# Mutating a nanobody against a NUDIX domain-containing protein

The target was a NUDIX domain-containing protein, or possibly one domain of it: MYKNYRKGIFCVVYYRKEFLLLHRKLHWKGWEFPKGGIKRGESKEKAALREVKEETGLDVLKLRKFPVKGRFTYDKRTQASRKARGATYVLFSALVEKNKVRLCRKEHDGFRWCSAEEALGLLTWPNQRHCLEIVAKSLGIRK

The starting nanobody, numbered sequentially along its chain, was: DVQLQASGGGSVQAGGSLRLSCVASQNVSDFNSVGWYRQVPGSQRERVALIVNDTTSYAGSVEGRFTISRDNAKNSIYLQMNNLKPEDSAVYYCRAYNDRTYWGQGTQVTVSS

Folding the sequences together gives this model.
């Protein structure tokens, strides 16, 4: 069994009071915000900017790192495919303008701009729902 | 009201260098992000380089050749462009964001073979 974790970032992308969710088709189907691995020699901040550009085509206007870290374990099939037990993450928020979204069609087949409440209802994974609540609270939108 | 004044464009032979400047009417340290975009007629403006907080990022086609910087004392944003190629010919626009987006008027860069 694999014991290593891949290093990654989560990035909650927003415009005003709306959050950008992506519909995943690769390996599983459901809704997520942008995330990805950190490349060798790349800072966490650079990885966040790169992943948002790659996944959505959007340029970041303001980037904030949160004191939130976590990890999750992949299912057995994903562990074999990734040759890793799971991934760690650091949480960012990214303010963008609501321009045309250009999806990476390899991984995602749709997107949706959501209120915080809609996003919490759509997000597949509990750790992402938790991360979205943290960002929404920091923006004065929730609770 | 924020104004951005871009300058430093011109004509240069391939392999040459240019330095673009963008002077802001307020302190450039007040912006969450600053950057340079370029546009060829008939296309959308495309990112060339950004500083978001203190993190720089570049378009892949310019990485290693172009360097974005800012000088808070002069309220200026710069783009140093080295080893220029004909494909770099475009109008270059500076951009800044704090509570809304501000654009400079653009400066033409023409690189001849």
């Amino acid at each position: 069994m694999y014991k290593n974790y891949r290093k990654g970032i989560f990035c909650v992308v927003y415009y005003r009071k709306e959050f950008l969710l992506l519909h995943r088709k690769l390996h599983w189907k459901g809704w997520e915000f942008p995330k990805g691995g950190i490349k060798r020699g790349e800072s966490k901040e650079k990885a966040a900017l790169r992943e948002v550009k790659e996944e959505t085509g959007l340029d970041v206007l303001k980037l904030r790192k949160f004191p939130v870290k976590g990890r999750f374990t992949y299912d057995k099939r994903t562990q074999a495919s990734r040759k890793a037990r799971g991934a760690t993450y650091v949480l960012f928020s990214a303010l963008v303008e609501k321009n045309k979204v250009r999806l990476c069609r390899k991984e995602h087949d749709g997107f949706r701009w959501c209120s915080a409440e809609e996003a919490l209802g759509l997000l597949t994974w509990p750790n992402q729902r938790h991360c979205l609540e943290i960002v929404a609270k920091s923006l004065g939108i929730r609770k | 009201d924020v104004q951005l004044q871009a300058s430093g464009g011109g004509s240069v032979q391939a392999g040459g260098s240019l330095r673009l400047s963008c002077v802001a009417s307020q302190n450039v340290s007040d912006f969450n992000s600053v950057g340079w975009y370029r546009q060829v007629p008939g296309s959308q403006r495309e990112r060339v380089a950004l500083i978001v907080n203190d993190t720089t990022s570049y378009a892949g086609s310019v990485e290693g050749r172009f360097t974005i910087s800012r000088d808070n004392a002069k309220n200026s944003i710069y783009l140093q462009m080295n080893n220029l190629k004909p494909e770099d010919s475009a109008v270059y626009y500076c951009r800044a964001y704090n509570d809304r987006t501000y654009w400079g008027q653009g400066t033409q860069v023409t690189v001849s073979s």

All structures and outcomes here were computed, not measured, so every statement about binding is a prediction from a modeled interface.

## Design 1

The first design changed the nanobody's T to N at position 55 and Y to I at position 97. It scored far below the starting sequence, which remained the current lead. In CDR2, T55 had rested against the target's helix residues E45, K46 and L49, whereas N55 reached only L49. In CDR3, Y97 had covered target L61 and L95, whereas the smaller I97 kept only L61. Hydrogen bonds to target D59 and E97 also disappeared.

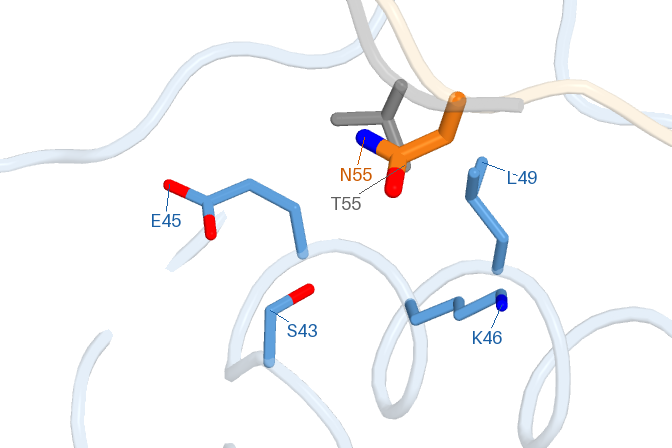
T to N at position 55 beside target E45, K46 and L49, with the old side chain gray, the new one orange and target residues blue. The close-ups each come from a single predicted structure, whose polar contacts are dashed; the text goes by what most predictions agree on, which may be fewer bonds.

## Design 2

Mutating S to V at position 33 and T to Y at position 56 was predicted to weaken binding greatly. S33, in CDR1, had hydrogen-bonded to the backbone of target L61, while T56 only grazed target K46. The variant could not be placed reliably, possibly because valine lacks serine's hydroxyl.

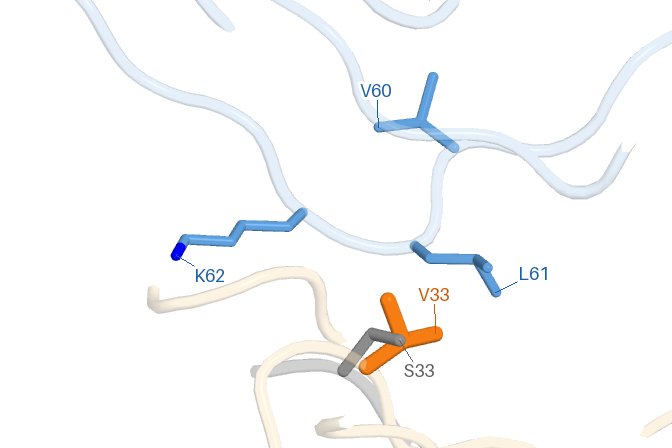
S to V at position 33, overlaid on the current lead's pose near target V60, L61 and K62.

## Design 3

With V to D at position 52 and T to K at position 55, the nanobody was far inferior by the score. V52, in CDR2, had nestled among target L49, V60, K62 and L63. Burying a charge in that mostly hydrophobic patch was probably costly, and lysine at 55 may have been repelled by target K46, but no dependable pose emerged to check either idea.

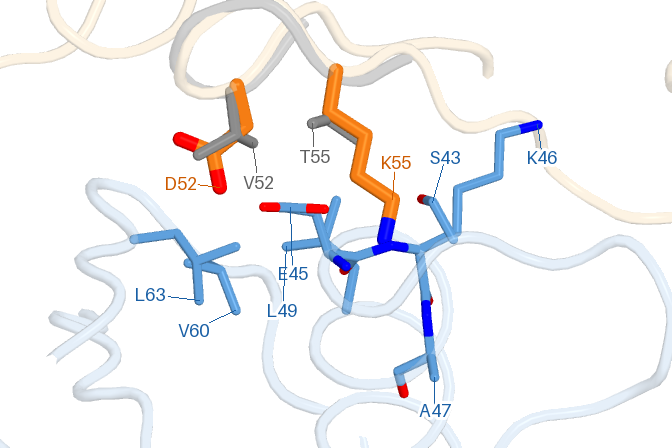
V to D at position 52 and T to K at position 55, overlaid on the current lead's pose near target E45, K46, L49, V60 and L63.

## Design 4

This design paired T to G at position 55 with R to L at position 95 and scored far below the current lead. Glycine removed the side chain that had leaned on the target helix, and leucine could not replace R95's salt bridge to target E97. Either loss might explain why the binding position became uncertain.

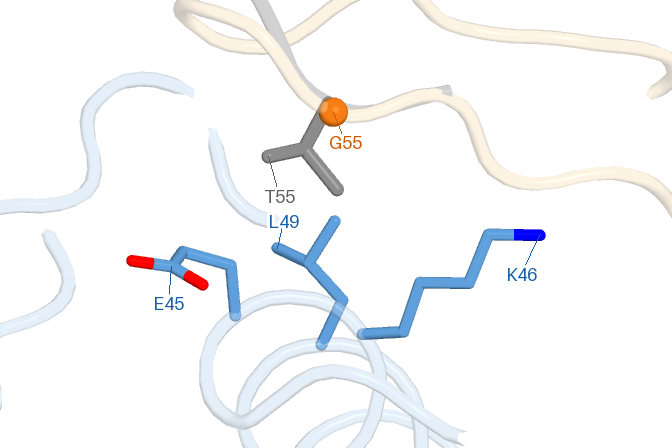
T to G at position 55, superimposed on the current lead's pose beside target E45, K46 and L49.

## Design 5

Next came V to I at position 52 and T to S at position 101, which were predicted to weaken binding. I52 kept valine's contacts with target L49, V60 and L63 but lost K62. In CDR3, T101 had hydrogen-bonded to target E97, which S101 hardly reached. The nanobody's framework residue Y37 also lost its hydrogen bond to target D59.

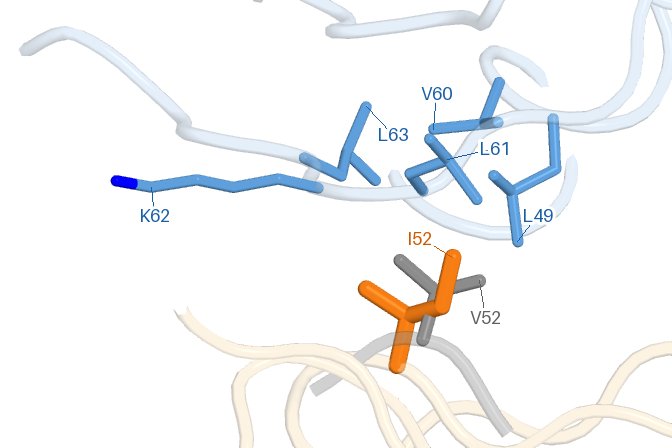
V to I at position 52 among target L49, V60, K62 and L63.

## Design 6

Changing N to M at position 53 and Y to W at position 97 gave a far inferior design by the score. N53 had hydrogen-bonded to the backbone of target L63, a job that suits methionine poorly. Tryptophan may also have been too bulky for tyrosine's place on target L61 and L95, though the modeled complex was too uncertain to tell.

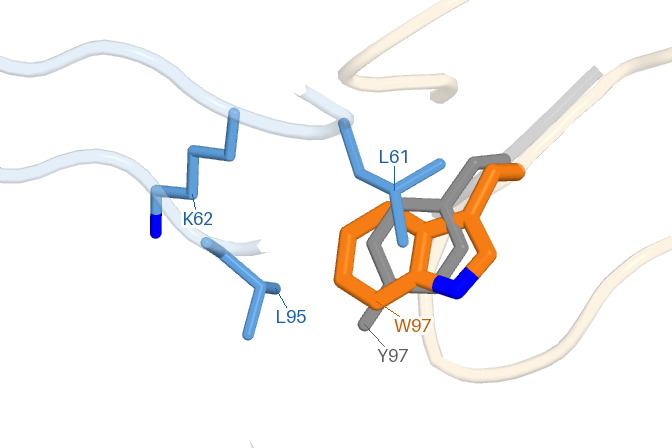
Y to W at position 97 near target L61, K62 and L95.

## Design 7

The combination of V to P at position 52 and T to I at position 56 scored far below the current lead. It had no trustworthy pose. Since T56 had only brushed target K46, one plausible cause was proline distorting CDR2 where valine had met the target's hydrophobic patch.

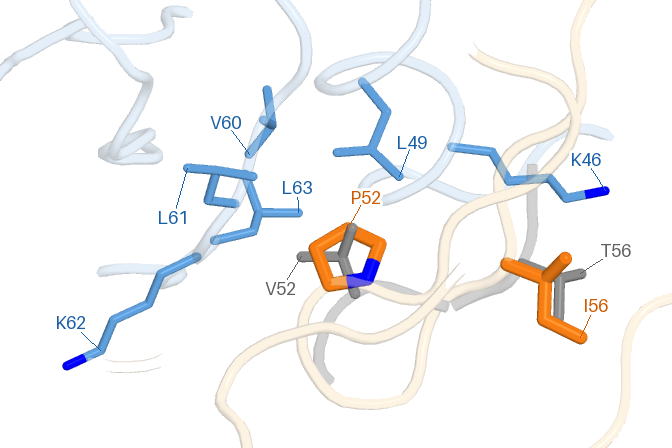
V to P at position 52 and T to I at position 56, with target K46, L49, V60 and L63.

## Design 8

Mutations of L to R at position 50 and T to Q at position 56 were predicted to weaken binding sharply. L50 had lain against target D59, with T56 at the interface's edge. Arginine could in principle pair with that aspartate, but no convincing arrangement emerged. Its length, or its charge near the nanobody's own R47, may have interfered.

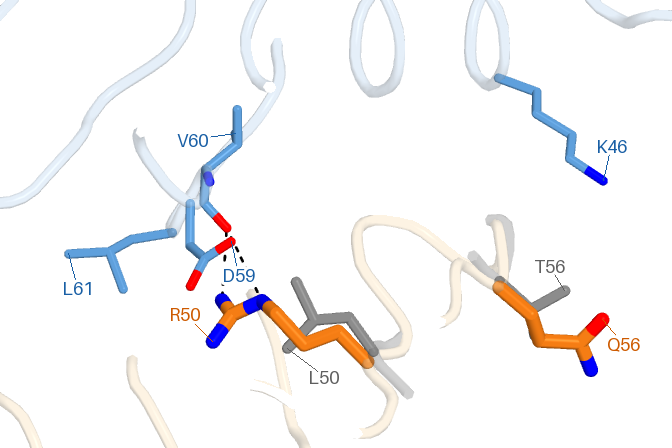
L to R at position 50 and T to Q at position 56, with target K46, D59, V60 and L61.

## Design 9

This design carried S to V at position 33 and R to N at position 95. By the score, it was far inferior. The mutations removed both the hydroxyl that had bonded to target L61's backbone and the charge that had paired with target E97, which may be why the model could not settle on a placement.

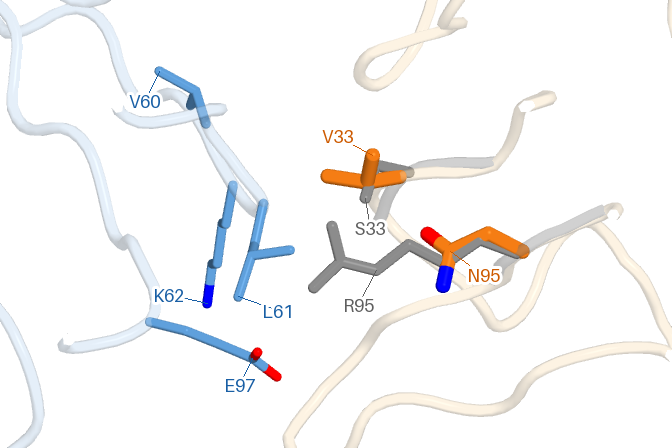
S to V at position 33 and R to N at position 95, overlaid on the current lead's pose near target L61 and E97.

## Design 10

With T to F at position 55 and T to Y at position 56, the nanobody scored far below the current lead. T55 had fitted against target E45, K46 and L49, and T56 had skimmed K46. Adjacent aromatic rings may have crowded this helix, although the variant's pose was unreliable.

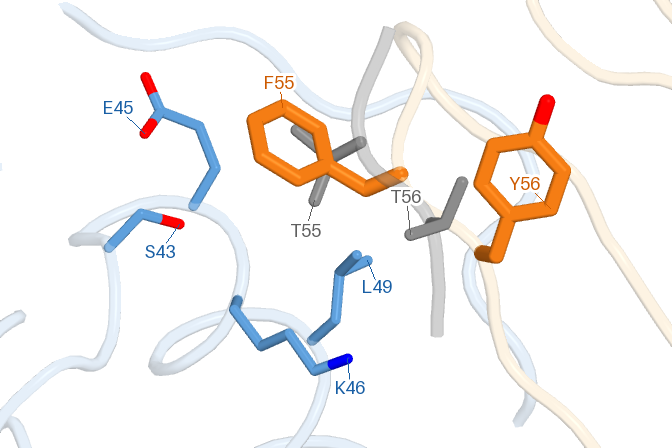
T to F at position 55 and T to Y at position 56 beside target E45, K46 and L49.

## Design 11

Mutating S to T at position 57 and Y to F at position 97 was predicted to strengthen binding, and this design became the current lead. S57, in CDR2, had scarcely reached target L49, while T57, with its extra methyl group, packed against it. F97 retained the contacts with target L61 and L95, suggesting that tyrosine's hydroxyl was dispensable. The nanobody's R95 also gained contact with target L61. Either mutation, or both, could have supplied the gain.

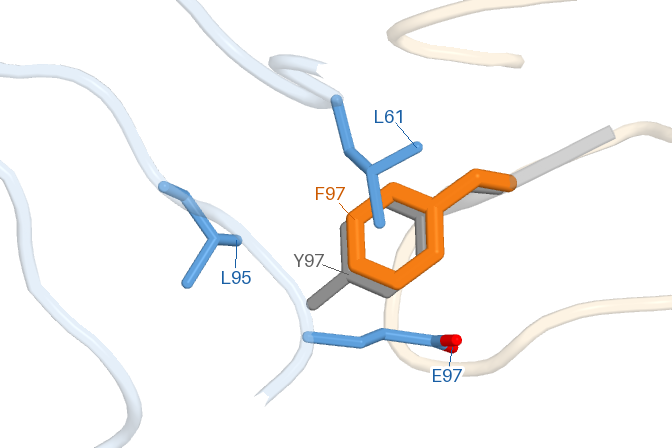
Y to F at position 97 near target L61, L95 and E97.

## Design 12

Carrying T57 and F97 forward, this design added R to S at position 95 and T to D at position 101. It scored far below the current lead. R95 had touched target L61 and paired with E97, but S95 held no consistent contact. D101 traded threonine's hydrogen bond to target E97 for a salt bridge to target K62, and the nanobody sat differently. A more negative CDR3 may have been pushed away from that glutamate.

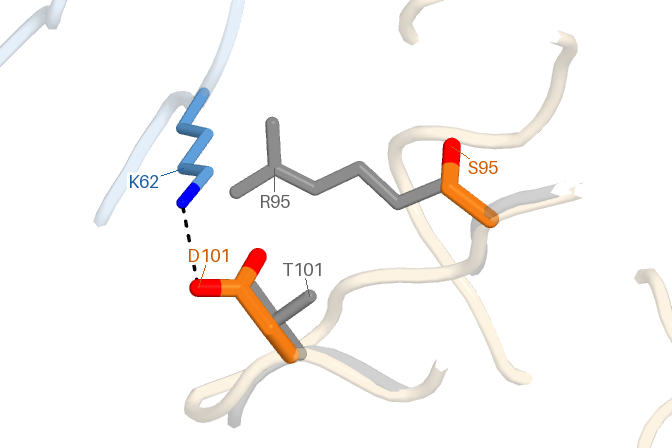
R to S at position 95 and T to D at position 101 near target K62, with the previous binder overlaid on the new pose.

## Design 13

Changing S to F at position 33 and R to M at position 95 was predicted to weaken binding substantially. Phenylalanine put a large ring where serine had bonded to target L61's backbone, and methionine offered no charge for target E97. These were plausible causes, but the variant had no reliable structure in complex.

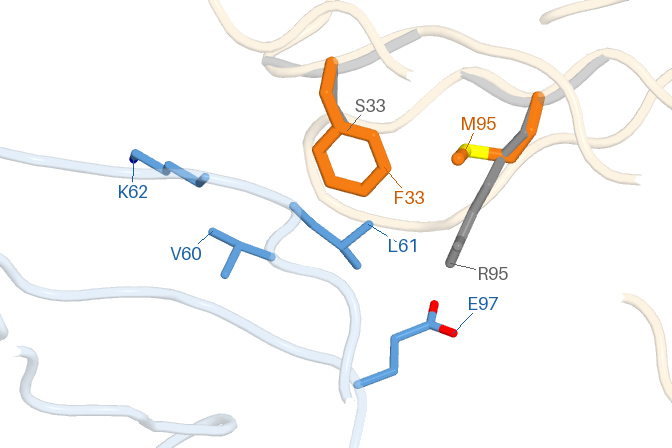
S to F at position 33 and R to M at position 95, superimposed on the current lead's pose near target L61 and E97.

## Design 14

The pairing of S to M at position 33 and V to I at position 52 was inferior by the score. M33 touched target L61 without serine's hydrogen bond, and I52 kept target L49 and V60 but lost K62. Framework R47 gained a salt bridge to target D59. However, the nanobody lost its Y37 and T101 hydrogen bonds, along with R95's contact with target L61.

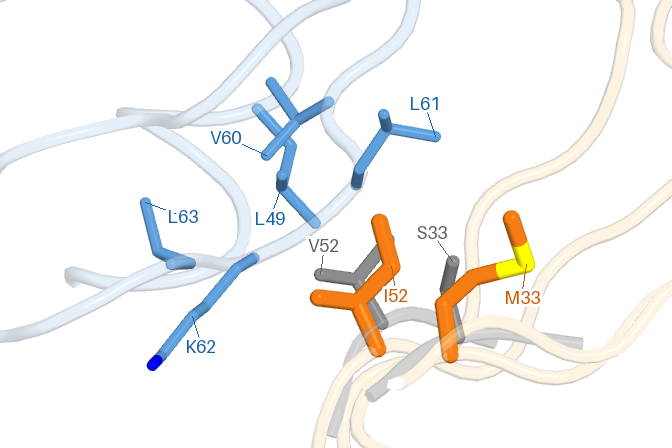
S to M at position 33 and V to I at position 52 among target L49, V60, L61 and K62.

## Design 15

Here N to Y at position 32 accompanied V to I at position 52, and the design scored below the current lead. Both positions kept their partners: target K62 for Y32 in CDR1, and target L49, V60 and K62 for I52. The differences lay elsewhere in the nanobody. R47 gained a salt bridge to target D59, but S33 stopped packing against target L61, and the Y37 and T101 hydrogen bonds vanished.

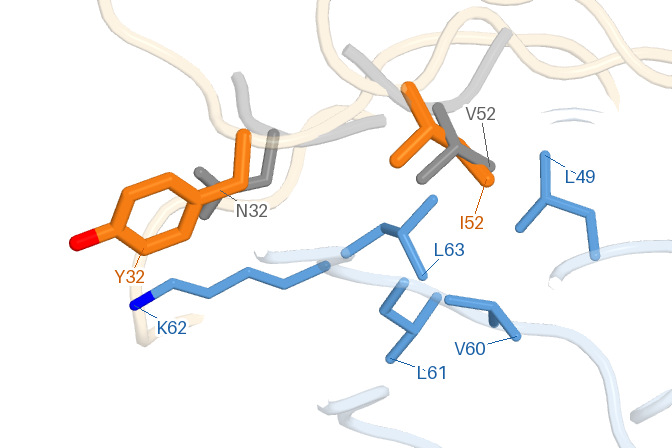
N to Y at position 32 and V to I at position 52 near target L49, V60 and K62.

## Design 16

Together, N to D at position 32 and V to M at position 52 were predicted to weaken binding. D32 added a salt bridge to target K62, and M52 extended valine's reach to target L61 and L63. The nanobody's R47 also gained bonds to target D59 and V60 and escaped the like charge of K53. Against that, S33's packing and Y37's hydrogen bond were lost. The contacts alone did not explain the result.

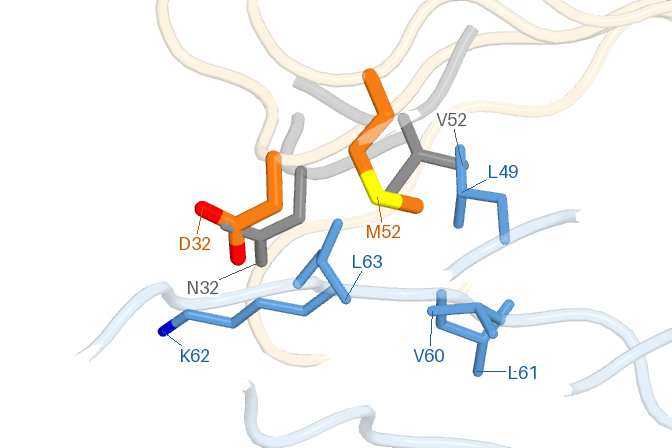
N to D at position 32 and V to M at position 52 among target L49, V60, L61, K62 and L63.

## Design 17

With N to Y at position 32 and T to I at position 101, the nanobody was superior by the score and became the current lead. Y32 lay against target K62, as asparagine had. I101 gave up the hydrogen bond to target E97 and instead packed against both E97 and L61, while the nanobody's R95 lost its contact with that leucine. Hydrophobic cover from isoleucine may have helped, though neither mutation was tested alone.

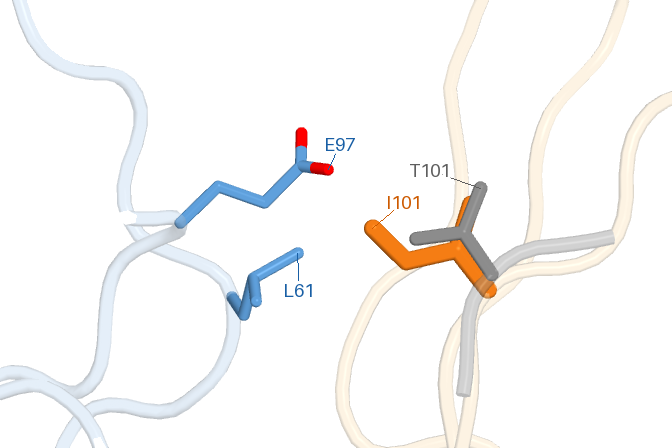
T to I at position 101 beside target L61 and E97.

## What this target wants from a binder

Design 17 was the best overall and scored far above the start, carrying Y32, T57, F97 and I101 in a confidently modeled interface: DVQLQASGGGSVQAGGSLRLSCVASQNVSDFYSVGWYRQVPGSQRERVALIVNDTTTYAGSVEGRFTISRDNAKNSIYLQMNNLKPEDSAVYYCRAFNDRIYWGQGTQVTVSS

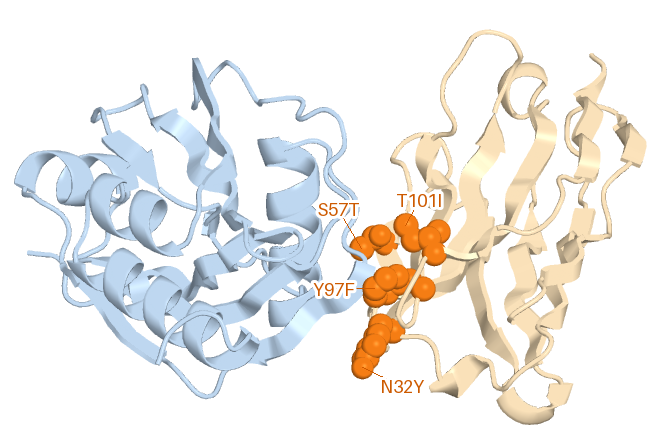
The final complex, with the target pale blue, the nanobody pale orange and side chains that differ from the start as orange spheres.

The predictions favored well-fitted nonpolar cover for the target's leucines. On the nanobody, that meant valine at 52 between target L49 and L63, threonines at 55 and 57 against the helix, and phenylalanine at 97 with isoleucine at 101 around target L61. Tyrosine at 32 was accommodated beside target K62.

They also favored keeping the polar anchors: nanobody S33 and N53 bonded to the target strand's backbone, Y37 bonded to target D59 with L50 alongside, and R95 paired with target E97.

Because mutations came in pairs, the warnings are tentative. Every design that replaced the nanobody's S33, V52, T55 or R95 scored lower. So did those altering T56, though each also changed a closer contact. Even modest enlargement at 52 always coincided with losing Y37's hydrogen bond, and new salt bridges did not rescue designs that gave up existing anchors.